The target is a PhzF family phenazine biosynthesis protein from Peribacillus frigoritolerans.

Target sequence: MELTIINTFTDQPFKGNPAAVCLHTGESDSEWMQRIAKEINMPVTAFIQPHNGEWKLRWFTPSIEILICGHGTLASSFFLWDKGYVPRNQPIAYQTKSGLLIAKFVDGMVQLEFPSLREKETAALIY

Starting antibody Fv, with heavy and light chains each numbered sequentially: VH: EVQLVESGGGLVQPKGSLKLSCAASGFPFSDYYMNWVRQAPGKGLEWVARIYSKSQNYVTYYADSVKDRFTISRDDSQSMLYLQMNNLKTEDTAMYYCVRSSFAYWGQGTSVTVSS VL: DIQMTQSPASLSASVGETVTITCRASGNIYKNLAWFQQKQGKSPQLLVYNVKFLADGVPSRFSGSGSGTQYSLKINSLQPEDFGSYYCQHTYDYPWTFGGGTKLEIK

Backbone model:
Amino acid sequence: MELTIINTFTDQPFKGNPAAVCLHTGESDSEWMQRIAKEINMPVTAFIQPHNGEWKLRWFTPSIEILICGHGTLASSFFLWDKGYVPRNQPIAYQTKSGLLIAKFVDGMVQLEFPSLREKETAALIY
Amino acid sequence: EVQLVESGGGLVQPKGSLKLSCAASGFPFSDYYMNWVRQAPGKGLEWVARIYSKSQNYVTYYADSVKDRFTISRDDSQSMLYLQMNNLKTEDTAMYYCVRSSFAYWGQGTSVTVSS
Amino acid sequence: DIQMTQSPASLSASVGETVTITCRASGNIYKNLAWFQQKQGKSPQLLVYNVKFLADGVPSRFSGSGSGTQYSLKINSLQPEDFGSYYCQHTYDYPWTFGGGTKLEIK
């Protein structure tokens, strides 16, 4: 398990929208993820798992799993690009409970697309 | 279940042309970038071409060995990937594989033989 | 362009042995490296990606390691089904090149 705190949407300390990112391998159940998220106690903890060159992604608050979280996804994407798990010029494909989610790194910014829910969900999750 | 099925291979003379097809199913094809990879008989793997999705403006890349002779394209409405091969050379003889994004999913391949 | 130099080109080993295949990149690929297995007459199959992560269904006797320009695939306790050809590939930047391959044969 690899855990990182990512502060998104700011260049100032303590002004951003913090999220924890947990990279895990192997089988982990929802109870394990919920306990970790509760212990970390950040607004959201994103759990990413490598899967055949792609990524499974889930989001938990300290108390519940949530089905879509834009800033948790941004934090996950920054983590993967910064750590070098994915080259910055390549998109990240996330398998989520709400469908496929694509993140792109363009001009210093992360763009999120929900192709399976494109018209309904994309604007709400990007900002 | 992800499936990639290539077709359109065959015997062709040098300087001839051939168009390969790959039928994709079991995933949202229009969201994935796609590759062609080839393998000459008894030889190793060679990446040939890549095409990105619509959201990435269908940007394409080619190996130097095929640049200006091969064209990768896609039809997202039919979930089809194509490789148009022009001015074929004997060194283009290979099994051609359709490969999704992360190289985890490969078709069975279609055989191309360029011989006079 | 980043070239991948794979060694050895061929390798003979017995069931139960441990073998190591190496792959060197001509430039830093920042752990964007995958390994593939190909059995005769079949399509390649992803074994390992991002150096160390196993693809679905790949047994734990396979392990990858490395960083920078030097990478290895280790197969512990060889089984009859492990014989075939192995390829590394970098996934860092265009062009996405493969190593020359290693043919693993039963002794």

All structures and binding changes here are computed predictions, not measurements.

## Light Asn50

What happens on changing light asparagine 50 to serine, in CDR-L2? The mutation is expected to reduce affinity sharply. Asn50 hydrogen-bonds to the backbone of target Tyr85, and the shorter serine may not reach it. The mutant cannot be placed reliably on the target, so its contacts are unknown.

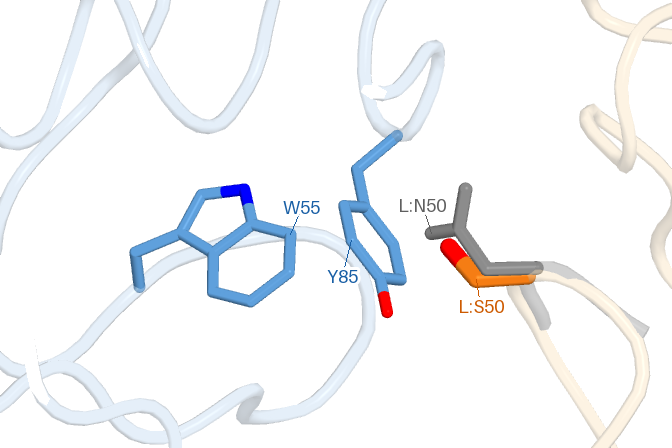
Light asparagine 50 to serine near target Trp55 and Tyr85, with the old side chain gray, the new one orange and target residues blue. Dashes in these pictures mark polar contacts in a single prediction; the discussion ignores those that don't recur across predictions.

## Light Trp96

How does light tryptophan 96 to tyrosine, in CDR-L3, fare? The modelled interface deteriorates badly. Trp96 only grazes target Gln90, which hardly explains why the mutant has no dependable binding position. This residue commonly sits between the heavy and light domains, so it may support the binding site from beneath.

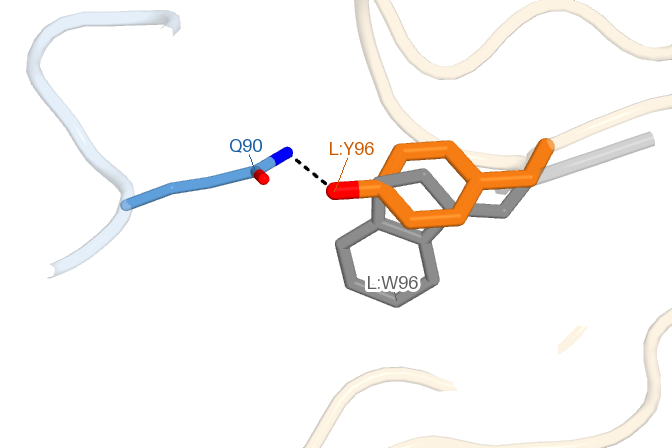
Light tryptophan 96 to tyrosine near target Gln90.

## Light Asn32

What about light asparagine 32 to serine, in CDR-L1? It is predicted to destabilize the complex severely. Asn32 rests against target Pro87, whereas the mutant's placement is uncertain. Serine keeps the polarity but may be too small to fill the space.

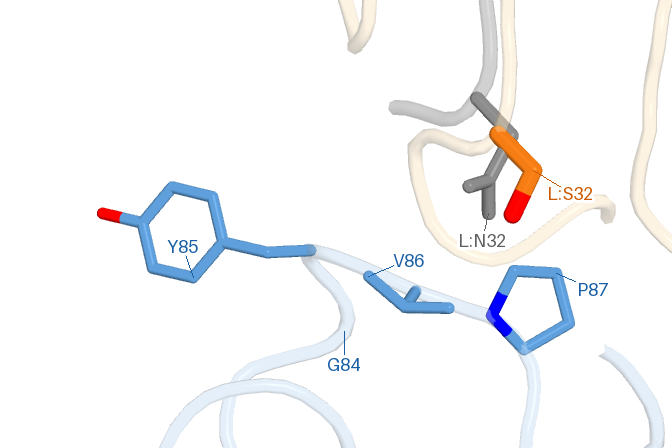
Light asparagine 32 to serine beside target residues Gly84 to Pro87.

## Light Asp56

How does the complex respond to light aspartate 56 to tyrosine, in CDR-L2? This is predicted to impair binding greatly. Asp56 hydrogen-bonds to target His51 and Asn52, and no clear arrangement emerges with tyrosine. A bulky ring is probably a poor substitute for a compact carboxylate at this polar turn.

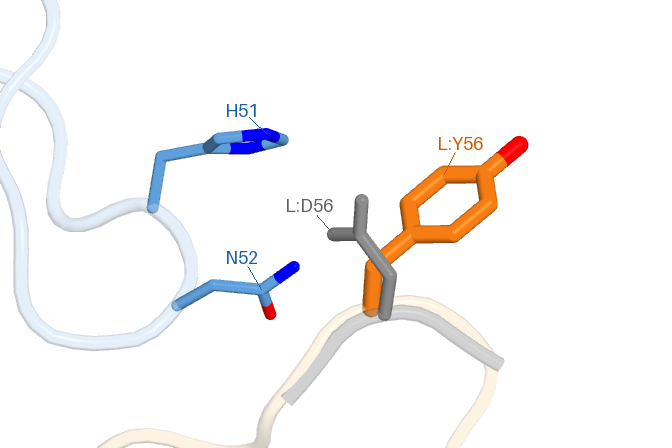
Light aspartate 56 to tyrosine near target His51 and Asn52.

## Light Thr91

What follows from light threonine 91 to aspartate, in CDR-L3? The modelled interface deteriorates. Thr91 bonds to target Gln90 through its backbone, which aspartate could also do, yet the mutant's position becomes doubtful. Burying a charge here may be the cost. The starting design remains the running best.

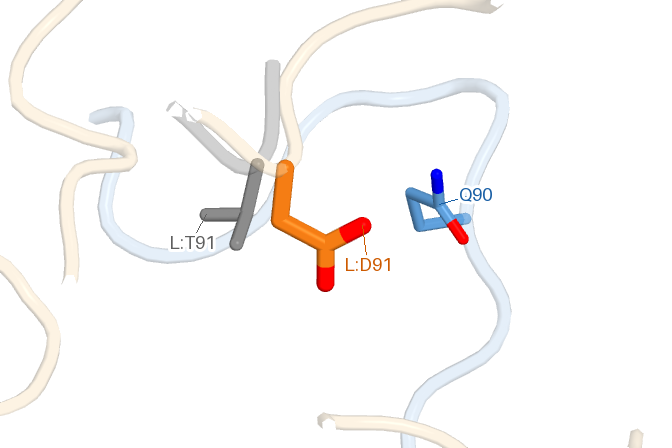
Light threonine 91 to aspartate near target Gln90.

## Light Tyr30

What does light tyrosine 30 to arginine do in CDR-L1? It is expected to enhance affinity substantially. Tyrosine merely brushes target Gly84, but arginine hydrogen-bonds to the backbone of target Asp82. This is the end of a helix, where exposed carbonyls tend to welcome a positive charge.

Light Asn32 also gains a bond to the target's Gly84 backbone, and heavy Tyr32 meets target Glu54, though heavy Asp31 leaves target Pro115. This mutant becomes the running best.

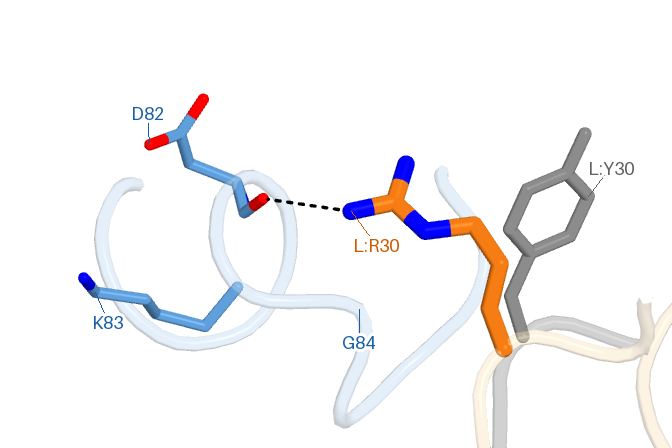
Light tyrosine 30 to arginine beside target Asp82, Lys83 and Gly84.

## Light Asn32 again

With Arg30 in place, how does light asparagine 32 to tyrosine fare? A large drop in affinity is predicted. Asn32 now bonds to the target's Gly84 backbone as well as touching its Pro87, and the mutant finds no convincing fit. Since both smaller and larger replacements suffer, the site seems to need asparagine's size and amide group.

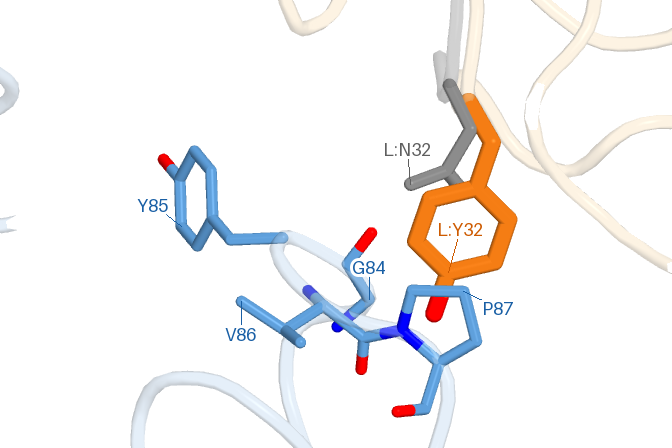
Light asparagine 32 to tyrosine beside target residues Gly84 to Pro87.

## Light Tyr49

What is the effect of light tyrosine 49 to glycine, in the framework? The mutation is predicted to destabilize the complex strongly. Tyr49 lies along target Pro50 through Gly53 and hydrogen-bonds to the backbone of that turn. Glycine keeps no lasting contact, and heavy Ser102 shifts its backbone partner from target Asn52 to Gly53. A framework residue can evidently be central to an interface.

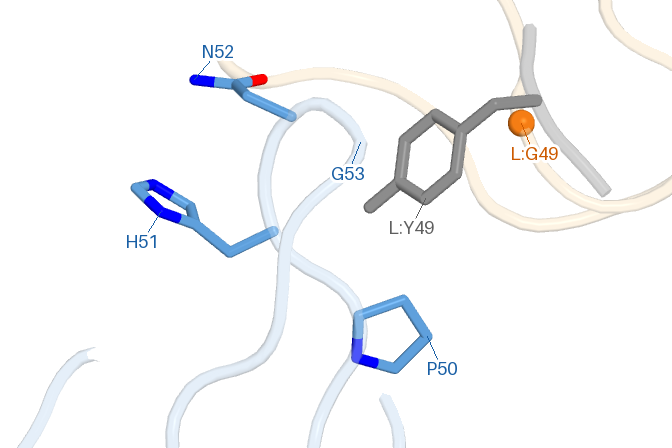
Light tyrosine 49 to glycine beside target residues Pro50 to Gly53.

## Heavy Ser55

Where does heavy serine 55 to lysine, in CDR-H2, lead? It is predicted to impair binding. Serine sits against target Lys104, while lysine bonds to the backbone of target Leu100. Meanwhile heavy Tyr33 loses target Gln90 and Pro91, and light Arg30 loses target Asp82. The new bond apparently comes with a shift that costs more elsewhere.

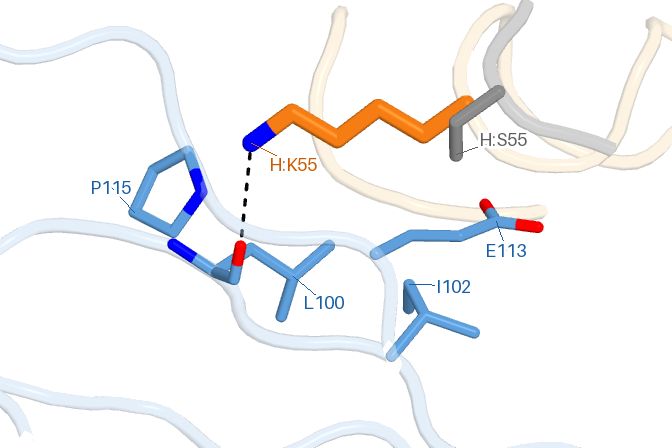
Heavy serine 55 to lysine near target Leu100, Ile102, Glu113 and Pro115, with the old binder laid onto the new pose.

## Heavy Tyr32

And heavy tyrosine 32 to lysine, in CDR-H1? The modelled interface improves. Tyrosine hydrogen-bonds to target Glu54 and touches target Leu100; lysine instead forms a salt bridge with Glu54. Charge pairing plausibly outweighs the lost packing. Light Lys31 also gains a backbone-to-backbone bond with target Gly84, and light Asn50 settles against target Trp55. Lys32 joins Arg30 in the running best.

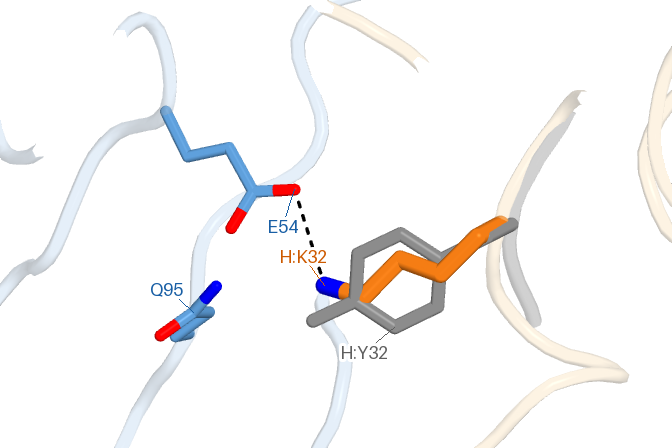
Heavy tyrosine 32 to lysine near target Glu54 and Gln95, with the old binder laid onto the new pose.

## Light Tyr92

What comes of light tyrosine 92 to leucine, in CDR-L3? Affinity is expected to fall steeply. Leucine still touches target Pro87, but the backbone bond to target Gln90 disappears, as does light Asn50's contact with target Trp55. A flat ring against the proline may seat this loop in a way a branched side chain cannot.

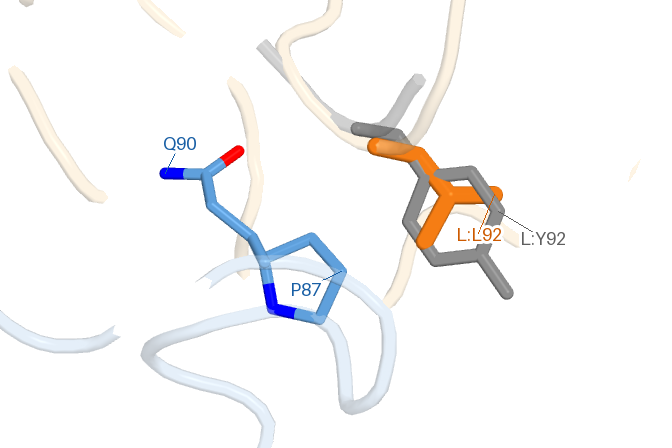
Light tyrosine 92 to leucine near target Pro87 and Gln90.

## Light Phe53

How does light phenylalanine 53 to isoleucine, in CDR-L2, compare? The modelled interface deteriorates markedly. Phenylalanine covers target Leu23, Thr25, Pro50 and Tyr85, while isoleucine reaches only Pro50. Light Arg30 and Lys31 also lose contacts at the target's helix end. This broad patch seems to need a ring's span as well as hydrophobicity.

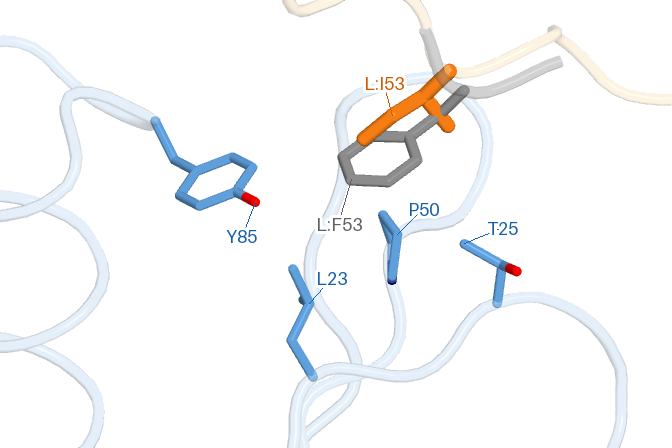
Light phenylalanine 53 to isoleucine among target Leu23, Thr25, Pro50 and Tyr85.

## Heavy Ser102

What happens with heavy serine 102 to glycine, in CDR-H3? The mutation is predicted to stabilize the complex. Serine bonds to the backbone of target Asn52 and leans on target Gly53, whereas glycine only skims that turn. However, neighboring heavy Ser101 now hydrogen-bonds to target Glu54, perhaps because glycine gives the loop room or flexibility. Gly102 is carried into the running best.

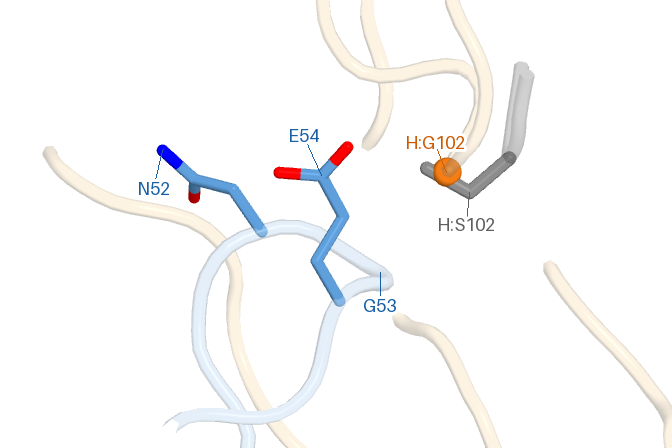
Heavy serine 102 to glycine beside target Asn52, Gly53 and Glu54.

## Light Tyr92 again

What about light tyrosine 92 to phenylalanine? Predicted binding is essentially unchanged. Both the packing against target Pro87 and the backbone bond to target Gln90 survive. Together with the leucine mutant, this suggests that the ring matters and the hydroxyl does not. The running best keeps tyrosine.

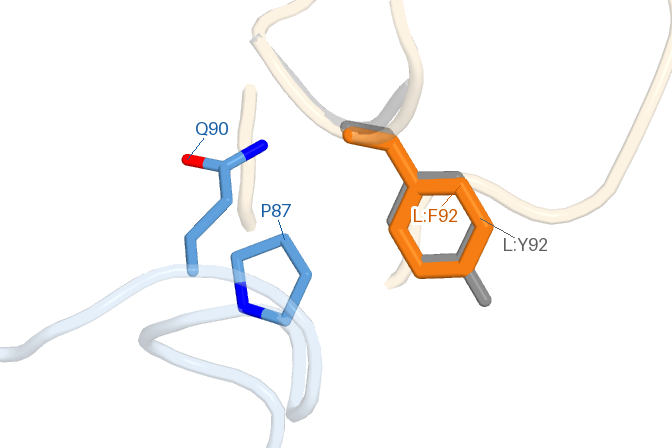
Light tyrosine 92 to phenylalanine near target Pro87 and Gln90.

## Heavy Tyr52

How does heavy tyrosine 52 to phenylalanine play out in CDR-H2? The modelled interface holds about level. Either ring lies against target Pro91, so the hydroxyl appears dispensable. The mutation is not carried forward.

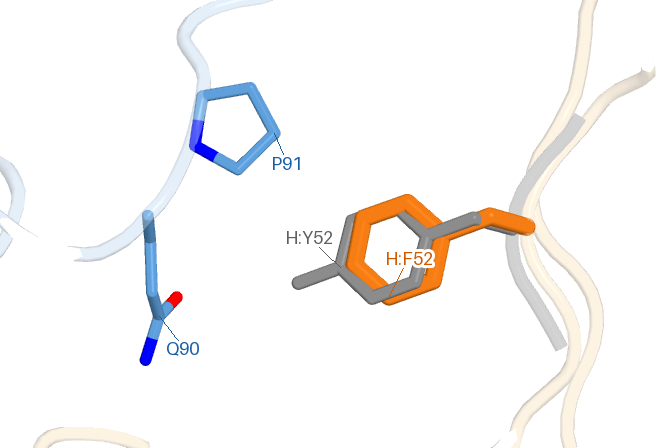
Heavy tyrosine 52 to phenylalanine near target Gln90 and Pro91.

## Light Lys31

What does light lysine 31 to glutamate do in CDR-L1? It is expected to reduce affinity. Lysine bonds to the backbone of target Lys83 and Gly84 and rests against Gly84 and Tyr85; glutamate holds no persistent contact. Light Arg30 loses target Asp82 and Gly84, and light Asn50 loses target Trp55. The carbonyls at this helix end probably disfavor a negative charge.

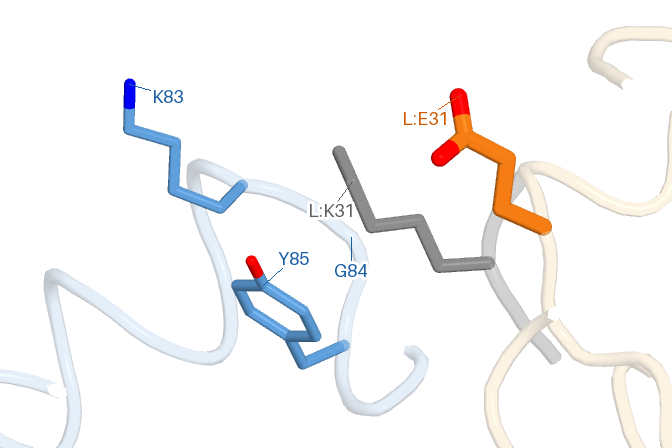
Light lysine 31 to glutamate beside target Lys83, Gly84 and Tyr85.

## Light Asp93

What results from light aspartate 93 to methionine, in CDR-L3? This is predicted to impair binding. Aspartate barely meets target Asn89, and methionine barely meets target Gln90, so direct contacts explain little. Light Arg30 and Lys31 both lose contact with target Gly84, suggesting an indirect effect on CDR-L1.

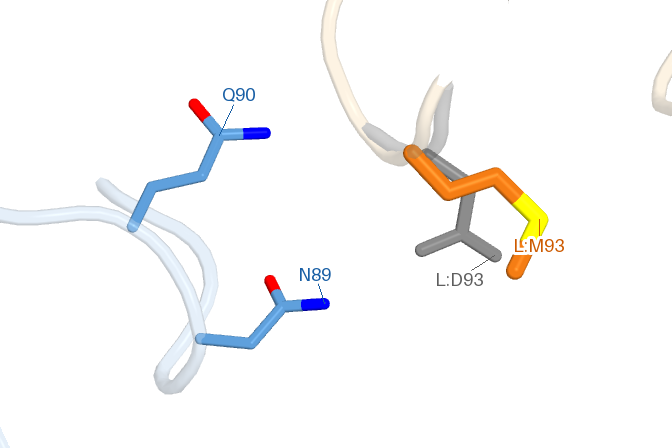
Light aspartate 93 to methionine near target Asn89 and Gln90.

## What this target wants

The best design combines light tyrosine 30 to arginine, heavy tyrosine 32 to lysine and heavy serine 102 to glycine. It is predicted to bind far better than the starting design, with a confidently modelled interface.

Final sequence: VH: EVQLVESGGGLVQPKGSLKLSCAASGFPFSDKYMNWVRQAPGKGLEWVARIYSKSQNYVTYYADSVKDRFTISRDDSQSMLYLQMNNLKTEDTAMYYCVRSGFAYWGQGTSVTVSS VL: DIQMTQSPASLSASVGETVTITCRASGNIRKNLAWFQQKQGKSPQLLVYNVKFLADGVPSRFSGSGSGTQYSLKINSLQPEDFGSYYCQHTYDYPWTFGGGTKLEIK

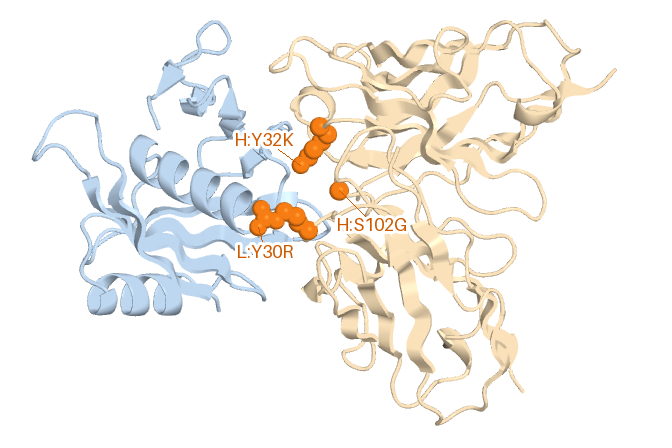
The whole final complex, with the target pale blue, the binder pale orange and side chains that differ from the start as orange spheres.

The predictions favor positive side chains at two sites. Light Arg30 and Lys31 meet the target backbone from Asp82 to Gly84, and heavy Lys32 joins heavy Arg100 at target Glu54. Glycine at heavy 102 seems to help heavy Ser101 reach that same glutamate.

They also favor aromatic rings: light Tyr49 along the target's Pro50 to Gly53 turn, light Phe53 over the patch around target Leu23 and Tyr85, and tyrosine or phenylalanine at light 92 and heavy 52, against target Pro87 and Pro91 respectively. Compact polar residues complete the fit, with light Asn32 and Asn50 bonding to the target backbone and light Asp56 to target His51 and Asn52.

The predictions argue against resizing those polar residues, removing the rings at light 49, 53 or 92, and placing acids at light 31 or 91. Lysine at heavy 55 also fares poorly, so positive charge helps only in suitable places. Light Trp96 and Asp93 are best retained, even though they make little direct contact.